# Editing a minibinder for a bacterial antibiotic biosynthesis monooxygenase

The target is an antibiotic biosynthesis monooxygenase from Bacteria.

Target sequence: MAEVNRLDWHIAPLRADRWLDLWEPAAAKMPAYGAKSWSLTRGVDDPLAFQQTSVWEQRSDFERYWFSEEIGAARTAIIDLYDKPLLPTWHTLLVAE

Starting binder sequence: MTKREKEIIEKILLILRYAESEAEQAIKNYSERIKKAKSGEEKIKIAKFLVLALKKVAKRFAKSIEKVLQ

Predicted structure:
């Protein structure tokens, strides 16, 4: 069944607009690599916190996306904008509507 | 290897791959910024930020591996 990838971003002060401008186009490429859906949400209580989720039939498709040359270049361009190293995690999709 | 041991090792290897990628991207970014900086003072400041970034990567990923080993 489908698996959910989760990334918890924390953006450095004063960098959120620039980060989003640069990163959202790269996140939007996930469907081209096989993501069934994705979302990017911003924290209400901490507006520097962003949660990225995406749904995949195969974890290896996310790995191909994440380690691709084009996404690697996007990640290089923005890595100084966030202040918490990223650790992608996987979750079993139990319910979705 | 037992099924449990195999699952633990697979988790650790994946964490290590993510850690390597984070470190690689930080090194690429900060190296380019060091090359572009116009003064030795600014170059050294950027290098100190790289050291901090690498320490954060090591700390976070070691903590994640530690949890998997418990």
């Amino acid at each position: 069944m489908a698996e959910v990838n989760r990334l918890d971003w924390h953006i450095a002060p004063l960098r959120a607009d620039r980060w989003l401008d640069l990163w959202e186009p790269a996140a939007a490429k996930m469907p081209a690599y096989g993501a069934k859906s994705w979302s990017l949400t911003r924290g209400v209580d901490d507006p520097l916190a962003f949660q990225q989720t995406s749904v995949w039939e195969q974890r290896s498709d996310f790995e191909r996306y994440w380690f691709s040359e084009e996404i690697g270049a996007a990640r290089t361009a923005i890595i100084d904008l966030y202040d918490k190293p990223l650790l992608p995690t996987w979750h079993t999709l139990l319910v979705a509507e | 290897m037992t099924k449990r041991e195999k699952e633990i090792i697979e988790k650790i290897l994946l964490i290590l791959r993510y850690a390597e990628s984070e470190a690689e991207q930080a090194i690429k970014n900060y190296s380019e910024r060091i090359k572009k900086a116009k003064s030795g003072e600014e170059k050294i400041k950027i290098a100190k930020f790289l050291v901090l970034a690498l320490k954060k990567v090591a700390k976070r990923f070691a903590k994640s591996i530690e949890k998997v080993l418990q």

No experiments inform this account: the structures and the binding effects are all computational predictions.

## The first turns of helix 1 and its far end

Problem: Arg17 sits early in the binder's helix 1, where it forms a salt bridge with the target's Glu63 and lies against Phe67. Is R17K something I'd regret ordering, binding-wise?

Solution: Not really; predicted binding is unchanged, and the working design keeps Arg17. Lys17 makes the same salt bridge with Glu63 and still touches Phe67. The likely reason is that either positive side chain can satisfy this acidic spot.

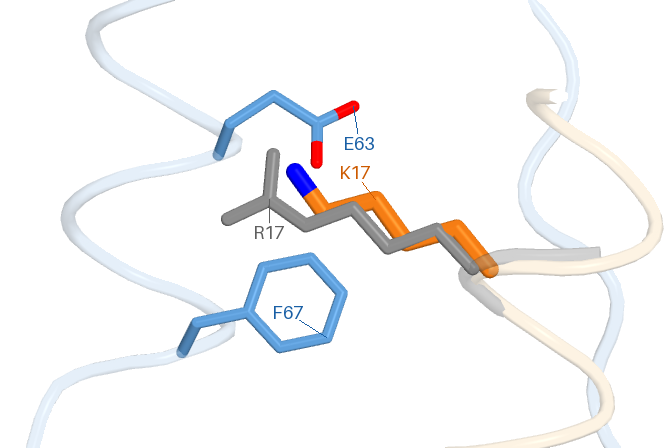
Close-up of R17K with target residues Glu63 and Phe67 (old side chain gray, new one orange, target blue). In every panel, a dashed line is a polar contact in that particular model; a bond that most other predictions lack is treated as absent in the text.

Problem: Further along helix 1, the binder's Arg33 forms a salt bridge with the target's Asp80. Does R33S strengthen or weaken the complex?

Solution: It does neither, according to the predictions, so Arg33 stays. Ser33 is short and uncharged, and it has no lasting contact with the target. The salt bridge disappears without a visible cost, which suggests that it adds little to the modelled binding here.

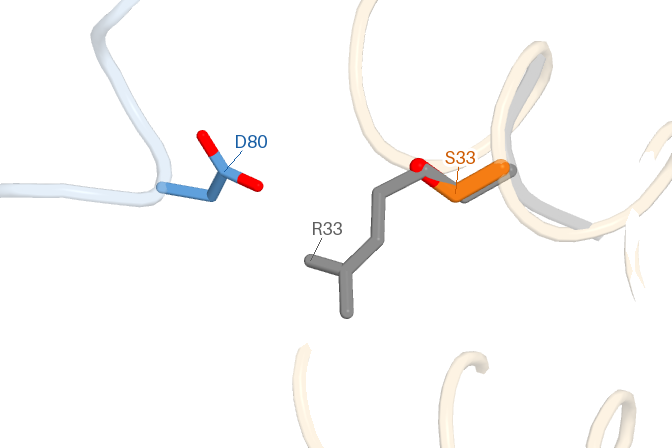
Close-up of R33S with target residue Asp80.

Problem: Glu22, in the middle of helix 1, is a busy residue. It pairs with the target's Arg75, hydrogen-bonds to Tyr82 and to the backbone of Leu86, and lies against Pro85 and Leu86. Does E22V confer improved recognition of the target?

Solution: No, predicted recognition worsens sharply, and Glu22 is retained. With Val22, the model no longer settles on a dependable placement of the binder. Valine has neither the charge to pair with Arg75 nor a polar group to replace the hydrogen bonds, and that is probably what hurts.

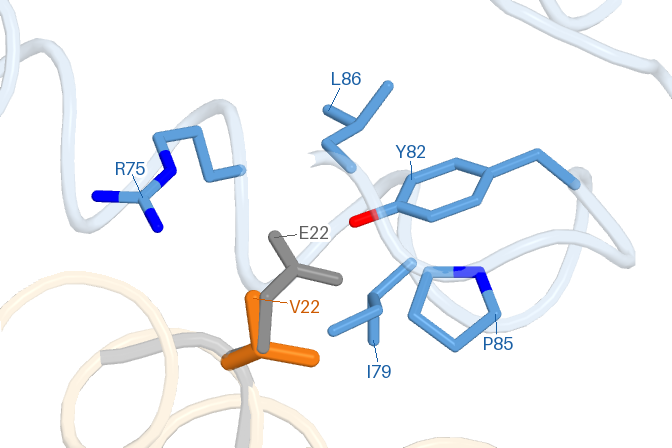
Close-up of E22V, with the mutant laid onto the earlier design's pose, showing target residues Arg75, Ile79, Tyr82, Pro85 and Leu86.

Problem: Back at position 33, a lysine would keep the positive charge facing the target's Asp80. Would swapping the working design for the R33K mutant improve our hit?

Solution: No, it's predicted to be a lateral move, so the working design still carries Arg33. Lys33 rebuilds the salt bridge with Asp80. Like for like in charge, the exchange plausibly leaves little to gain or lose.

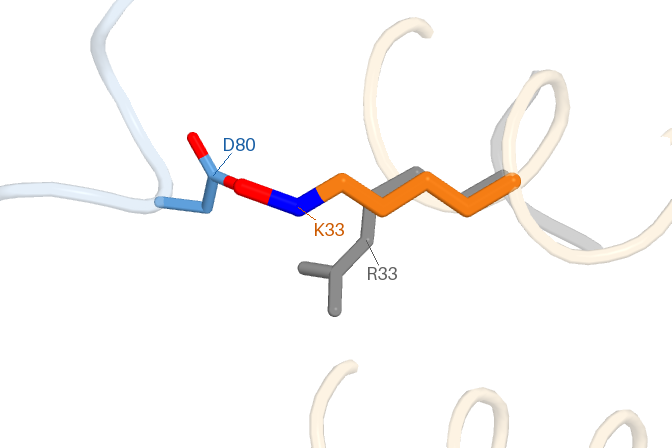
Close-up of R33K with target residue Asp80.

## Helix 2 over the loop, and the middle of helix 1

Problem: Arg60 is on the binder's helix 2. It hydrogen-bonds to the backbone of the target's Pro85, but it also lies against Lys84, another positive residue. Is R60W affinity-enhancing, affinity-reducing or neutral?

Solution: Neutral, by prediction, and Arg60 remains. Trp60 covers both Lys84 and Pro85 but gives up the hydrogen bond, while the binder's Gln25 loses its contact with Gly72. Broader aromatic contact may be offsetting the lost polar one.

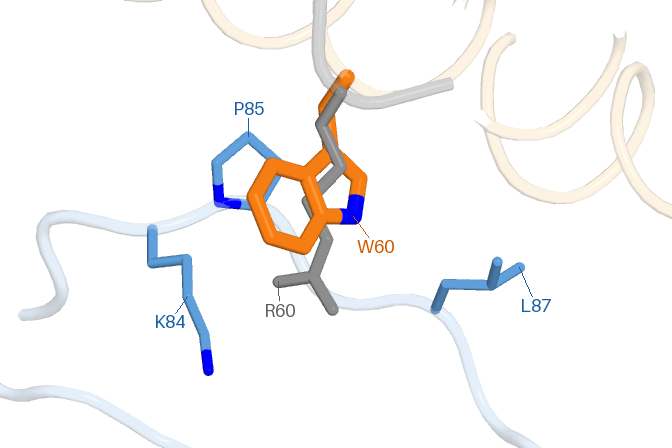
Close-up of R60W with target residues Lys84, Pro85 and Leu87.

Problem: Gln25, one turn of helix 1 beyond Glu22, touches the target's Gly72, Arg75 and Thr76, and hydrogen-bonds to Thr76 through both its side chain and its backbone. Does Q25H reduce the binder's affinity?

Solution: No, predicted affinity increases, and His25 joins the working design. It touches the same three residues and keeps a hydrogen bond to Thr76, but now bonds to the backbone of Gly72 instead of that of Thr76. Nearby, Glu22 gains contact with Ile79 and Tyr82, and Tyr30 with Asp80. Histidine probably suits this site because it combines a flat ring with polar groups.

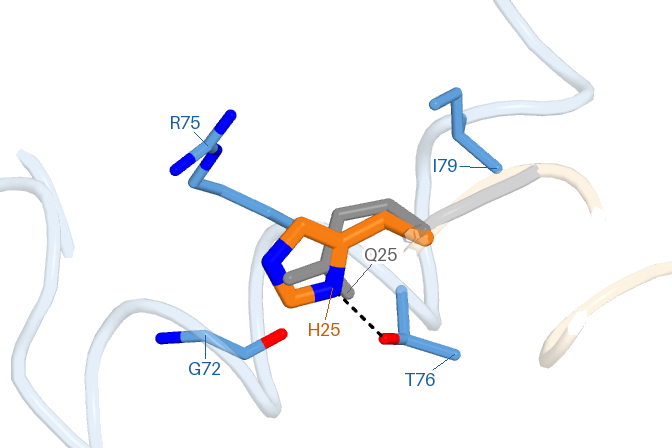
Close-up of Q25H with target residues Gly72, Arg75, Thr76 and Ile79.

Problem: Lys56, on helix 2, hydrogen-bonds to the backbone of the target's Asp83 and lies against Pro85. Is K56S a mutation I'd regret ordering?

Solution: Not really; predicted binding holds level, and Lys56 stays. Ser56 still touches Pro85 but loses the hydrogen bond, and the binder's Tyr30 loses its contact with Asp80. The lysine's long reach to Asp83 seems dispensable in this model.

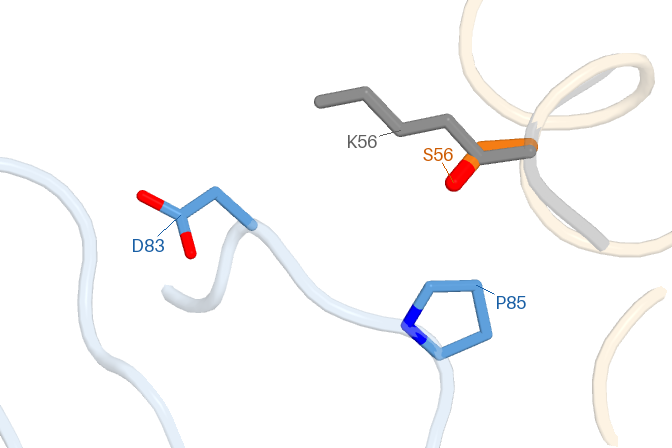
Close-up of K56S with target residues Asp83 and Pro85.

Problem: Ser64 is near the end of helix 2 and only just reaches the target's Leu87. Does S64N strengthen or weaken the complex?

Solution: It weakens it greatly, by prediction, so Ser64 is kept. The mutant has no reliable modelled placement, leaving no trustworthy new contacts to read. The old ones don't explain the result either, since Ser64 had so little to lose.

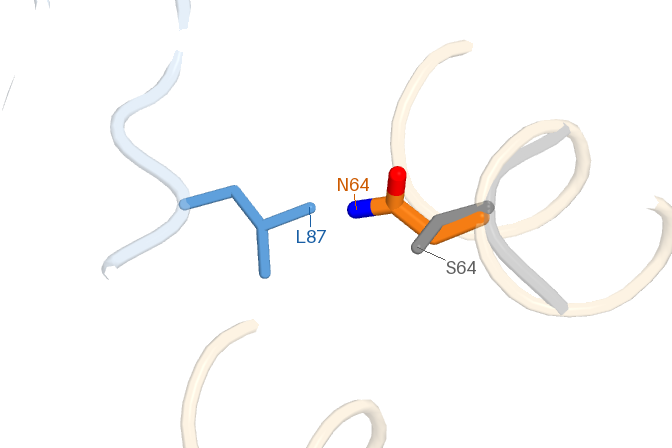
Close-up of S64N, with the mutant laid onto the earlier design's pose, showing target residue Leu87.

Problem: In the current model, the binder's Arg17 lies against the target's Phe67 without a salt bridge to Glu63. Does R17Q confer improved recognition?

Solution: No; predicted recognition is unaffected, and Arg17 stays. Gln17 also rests against Phe67. With no salt bridge in this model to lose, removing the charge plausibly costs little.

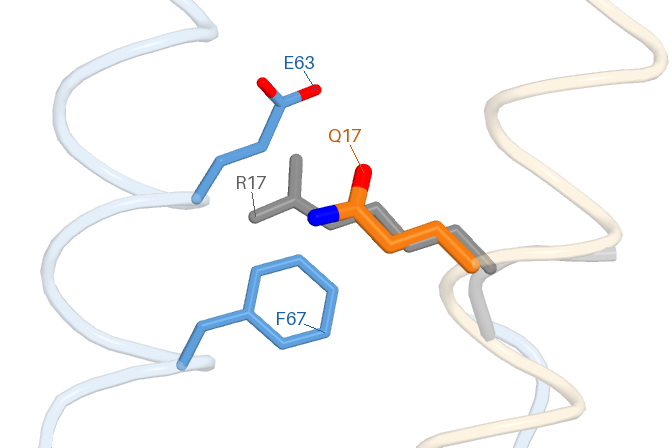
Close-up of R17Q with target residues Glu63 and Phe67.

## Both helices at once

Problem: The next mutant changes His25, with its hydrogen bonds to the target's Gly72 backbone and Thr76, together with Ser64, beside Leu87. Would swapping the working design for H25L/S64I improve our hit?

Solution: No, the prediction is a sideways step, and His25 and Ser64 both stay. Leu25 loses the hydrogen bonds and touches only Arg75, while Ile64 gains firm contact with Leu87. Greasy contact at one site may be paying for lost polar contact at the other, but the pair can't be separated.

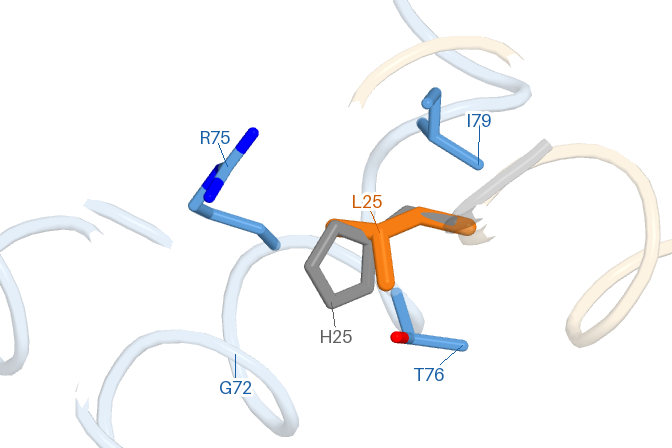
Close-up of H25L from the H25L/S64I mutant, with target residues Gly72, Arg75, Thr76 and Ile79.

Problem: Tyr18 on helix 1 lies against the target's Trp66, Phe67, Leu87 and Pro88, while Lys56 works from helix 2 near Asp83 and Pro85. How would you classify Y18D/K56N: affinity-enhancing, affinity-reducing or neutral?

Solution: Strongly affinity-reducing, by prediction, so neither mutation is carried forward. The binder takes up a different pose, in which Asp18 touches only Pro85 and Asn56 moves to Phe67 and Arg75. A small, charged aspartate is a poor stand-in for tyrosine on a greasy surface, which probably contributes, though the mutant doesn't isolate it.

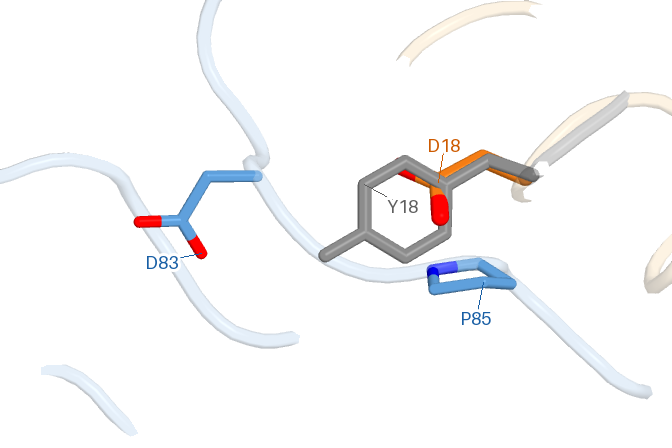
Close-up of Y18D from the Y18D/K56N mutant, with the old binder laid onto the new pose, showing target residues Asp83 and Pro85.

Problem: On helix 2, Arg60 sits close to the like-charged Lys84 of the target, and Ser64 barely reaches Leu87. Does R60M/S64N reduce the binder's affinity?

Solution: No, predicted affinity increases, and both mutations enter the working design. Met60 gives up the hydrogen bond to Pro85's backbone but lies across Pro85, Leu86 and Leu87, and Asn64 now rests against Leu87. An uncharged, flexible methionine plausibly fits this greasy loop better than arginine. S64N alone did badly, so the gain depends on R60M or on the combination; R60M was not tried alone.

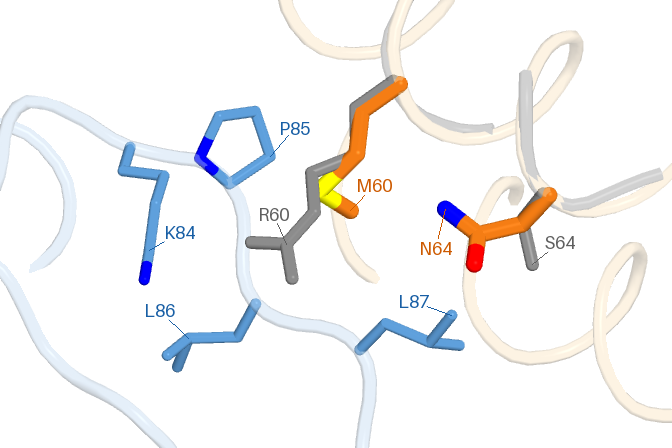
Close-up of R60M/S64N with target residues Lys84, Pro85, Leu86 and Leu87.

## The aromatic patch and the rim

Problem: Arg17, again paired with the target's Glu63 in the current model, and Tyr18, set among Trp66, Phe67, Leu87 and Pro88, are neighbors on helix 1. Is R17Y/Y18F something I'd regret ordering?

Solution: Probably; predicted binding gets much worse, and Arg17 and Tyr18 both stay. The model finds no trustworthy placement for this mutant. Losing the positive charge beside Glu63 may contribute, but R17Q was tolerated, so that alone is not a sufficient explanation. Nor can the two mutations be told apart.

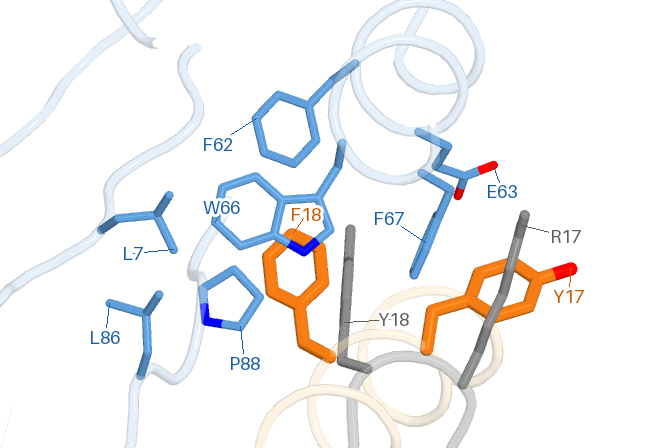
Close-up of R17Y/Y18F with target residues Leu7, Phe62, Glu63, Trp66, Phe67, Leu86 and Pro88.

Problem: K56S returns, this time alongside Met60 and Asn64. Lys56 still hydrogen-bonds to the backbone of the target's Asp83 and touches Pro85. Does the mutation strengthen or weaken the complex now?

Solution: Neither, by prediction, so Lys56 remains. Ser56 keeps only the Pro85 contact. Elsewhere, the binder's Tyr18 gains a hydrogen bond to Trp90, while Glu22 loses contact with Pro85 and Met60 with Leu86. These small exchanges may roughly cancel.

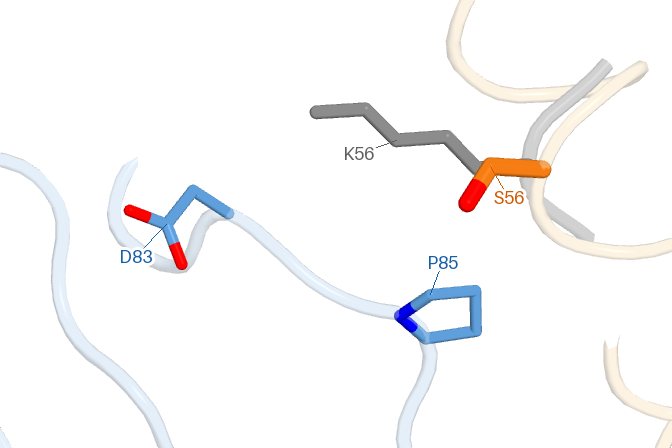
Close-up of K56S in the updated working design, with target residues Asp83 and Pro85.

Problem: Arg33 pairs with the target's Asp80 from helix 1, while Phe61 on helix 2 lies against Leu87. Does R33K/F61Y confer improved recognition?

Solution: No, predicted recognition worsens sharply, and Arg33 and Phe61 are retained. The pose shifts: Lys33 has no steady contact, Tyr61 only grazes Leu86, and Glu22 loses several contacts, including its hydrogen bond to Leu86's backbone. R33K was harmless in the starting design, so suspicion falls on F61Y, whose added hydroxyl may sit poorly near leucine. That remains unproven, because F61Y was not tried alone.

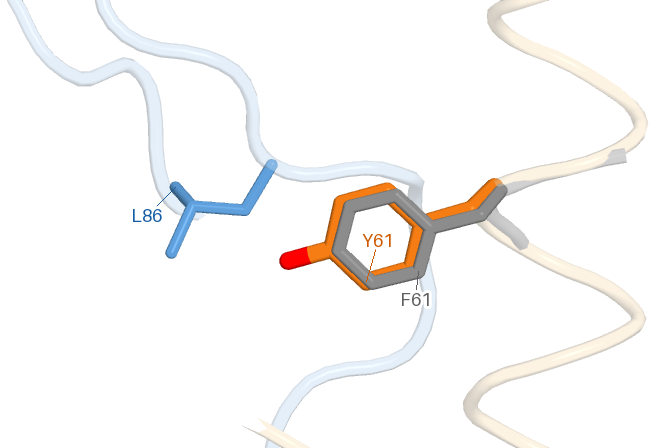
Close-up of F61Y from the R33K/F61Y mutant, with the old binder laid onto the new pose, showing target residue Leu86.

Problem: Ala53, on helix 2, has no steady contact with the target. Would swapping the working design for the A53F mutant improve our hit?

Solution: Yes, a predicted improvement, and Phe53 is carried forward. It reaches Ile79, Tyr82 and Pro85, and the binder's Ala26 also gains contact with Ile79. Met60 loses its touch on Leu86. The likely benefit is that a large aromatic ring covers greasy surface that alanine is too small to reach.

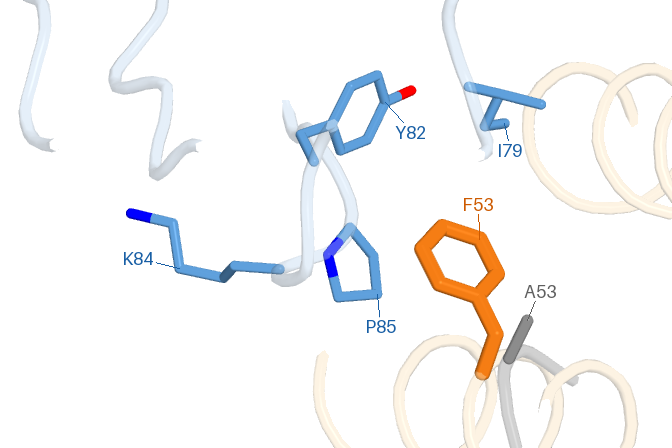
Close-up of A53F with target residues Ile79, Tyr82, Lys84 and Pro85.

Problem: Arg33 holds its salt bridge to the target's Asp80 at the rim. Is R33H affinity-enhancing, affinity-reducing or neutral?

Solution: Neutral, by prediction, and Arg33 stays. His33 replaces the salt bridge with a hydrogen bond to Asp80. Since serine was also tolerated here, the site seems to demand little of its side chain.

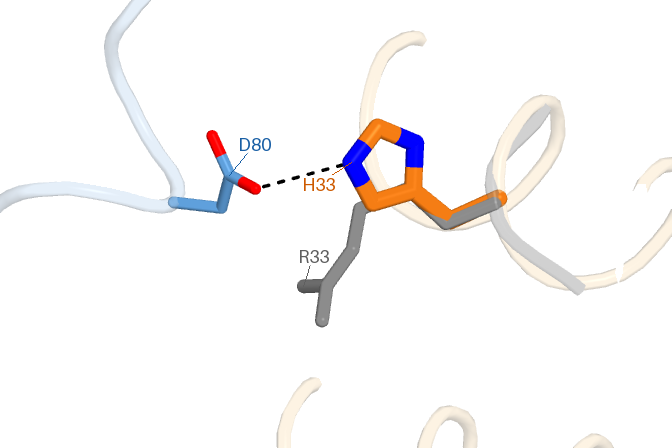
Close-up of R33H with target residue Asp80.

Problem: On helix 1, Asn29 hydrogen-bonds to the target's Asp80 and to the backbone of Thr76, and its neighbor Tyr30 lies against Asp80. Does N29I/Y30W reduce the binder's affinity?

Solution: Yes, predicted affinity falls sharply, and the working design keeps Asn29 and Tyr30. Ile29 still touches Thr76 and Ile79 but has lost both hydrogen bonds. Trp30 keeps the Asp80 contact. Isoleucine cannot replace asparagine's polar contacts, a plausible cause, although the two mutations were not separated.

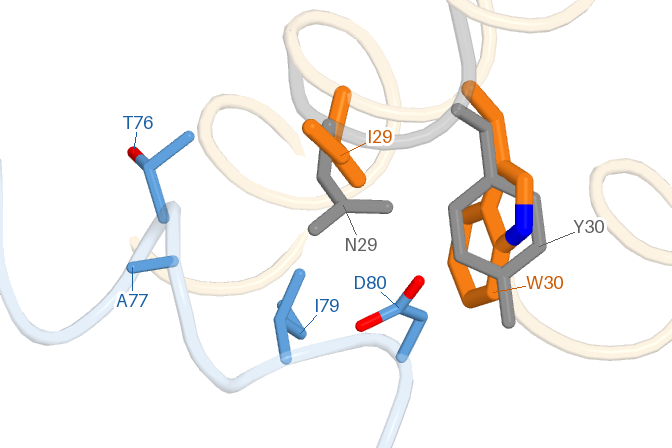
Close-up of N29I/Y30W with target residues Thr76, Ala77, Ile79 and Asp80.

The best design overall is therefore the one carrying Q25H, A53F, R60M and S64N, with a large predicted improvement over the start.

Final binder sequence: MTKREKEIIEKILLILRYAESEAEHAIKNYSERIKKAKSGEEKIKIAKFLVLFLKKVAKMFAKNIEKVLQ

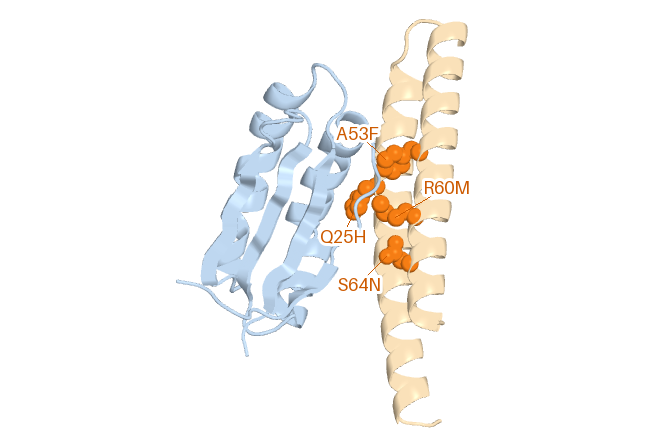
The whole final complex, with the target pale blue, the binder pale orange and the side chains that differ from the start shown as orange spheres.

## What this target wants from a binder

The predictions favor a binder that is greasy where it meets the target's exposed hydrophobic residues and polar at a few specific points between them.

On helix 1, keep an acid at position 22, facing the target's Arg75 and Tyr82; valine there fared very badly. Position 25 favors histidine over glutamine, beside Gly72 and Thr76. Leucine held level there only when paired with S64I, so its own effect is unknown. Keep Tyr18 against Trp66, Phe67, Leu87 and Pro88, and Asn29 near Thr76 and Asp80. The evidence for both is less direct, because their replacements were tested only in pairs.

On helix 2, put a large aromatic at position 53 to cover Ile79, Tyr82 and Pro85. Methionine at 60, with asparagine at 64, suits the loop from Lys84 to Leu87. Avoid asparagine at 64 without that partner: alone, in an earlier background, it did badly. Phe61 is best left in place, with the caution that its tyrosine replacement arrived alongside R33K.

Other positions leave room for choice. Position 17 accepts arginine, lysine or glutamine, but tyrosine came with a large loss when Tyr18 changed too. Position 33 tolerates serine, lysine or histidine as single changes, and position 56 tolerates serine. These are places to adjust other properties of the binder, rather than places to look for stronger predicted binding.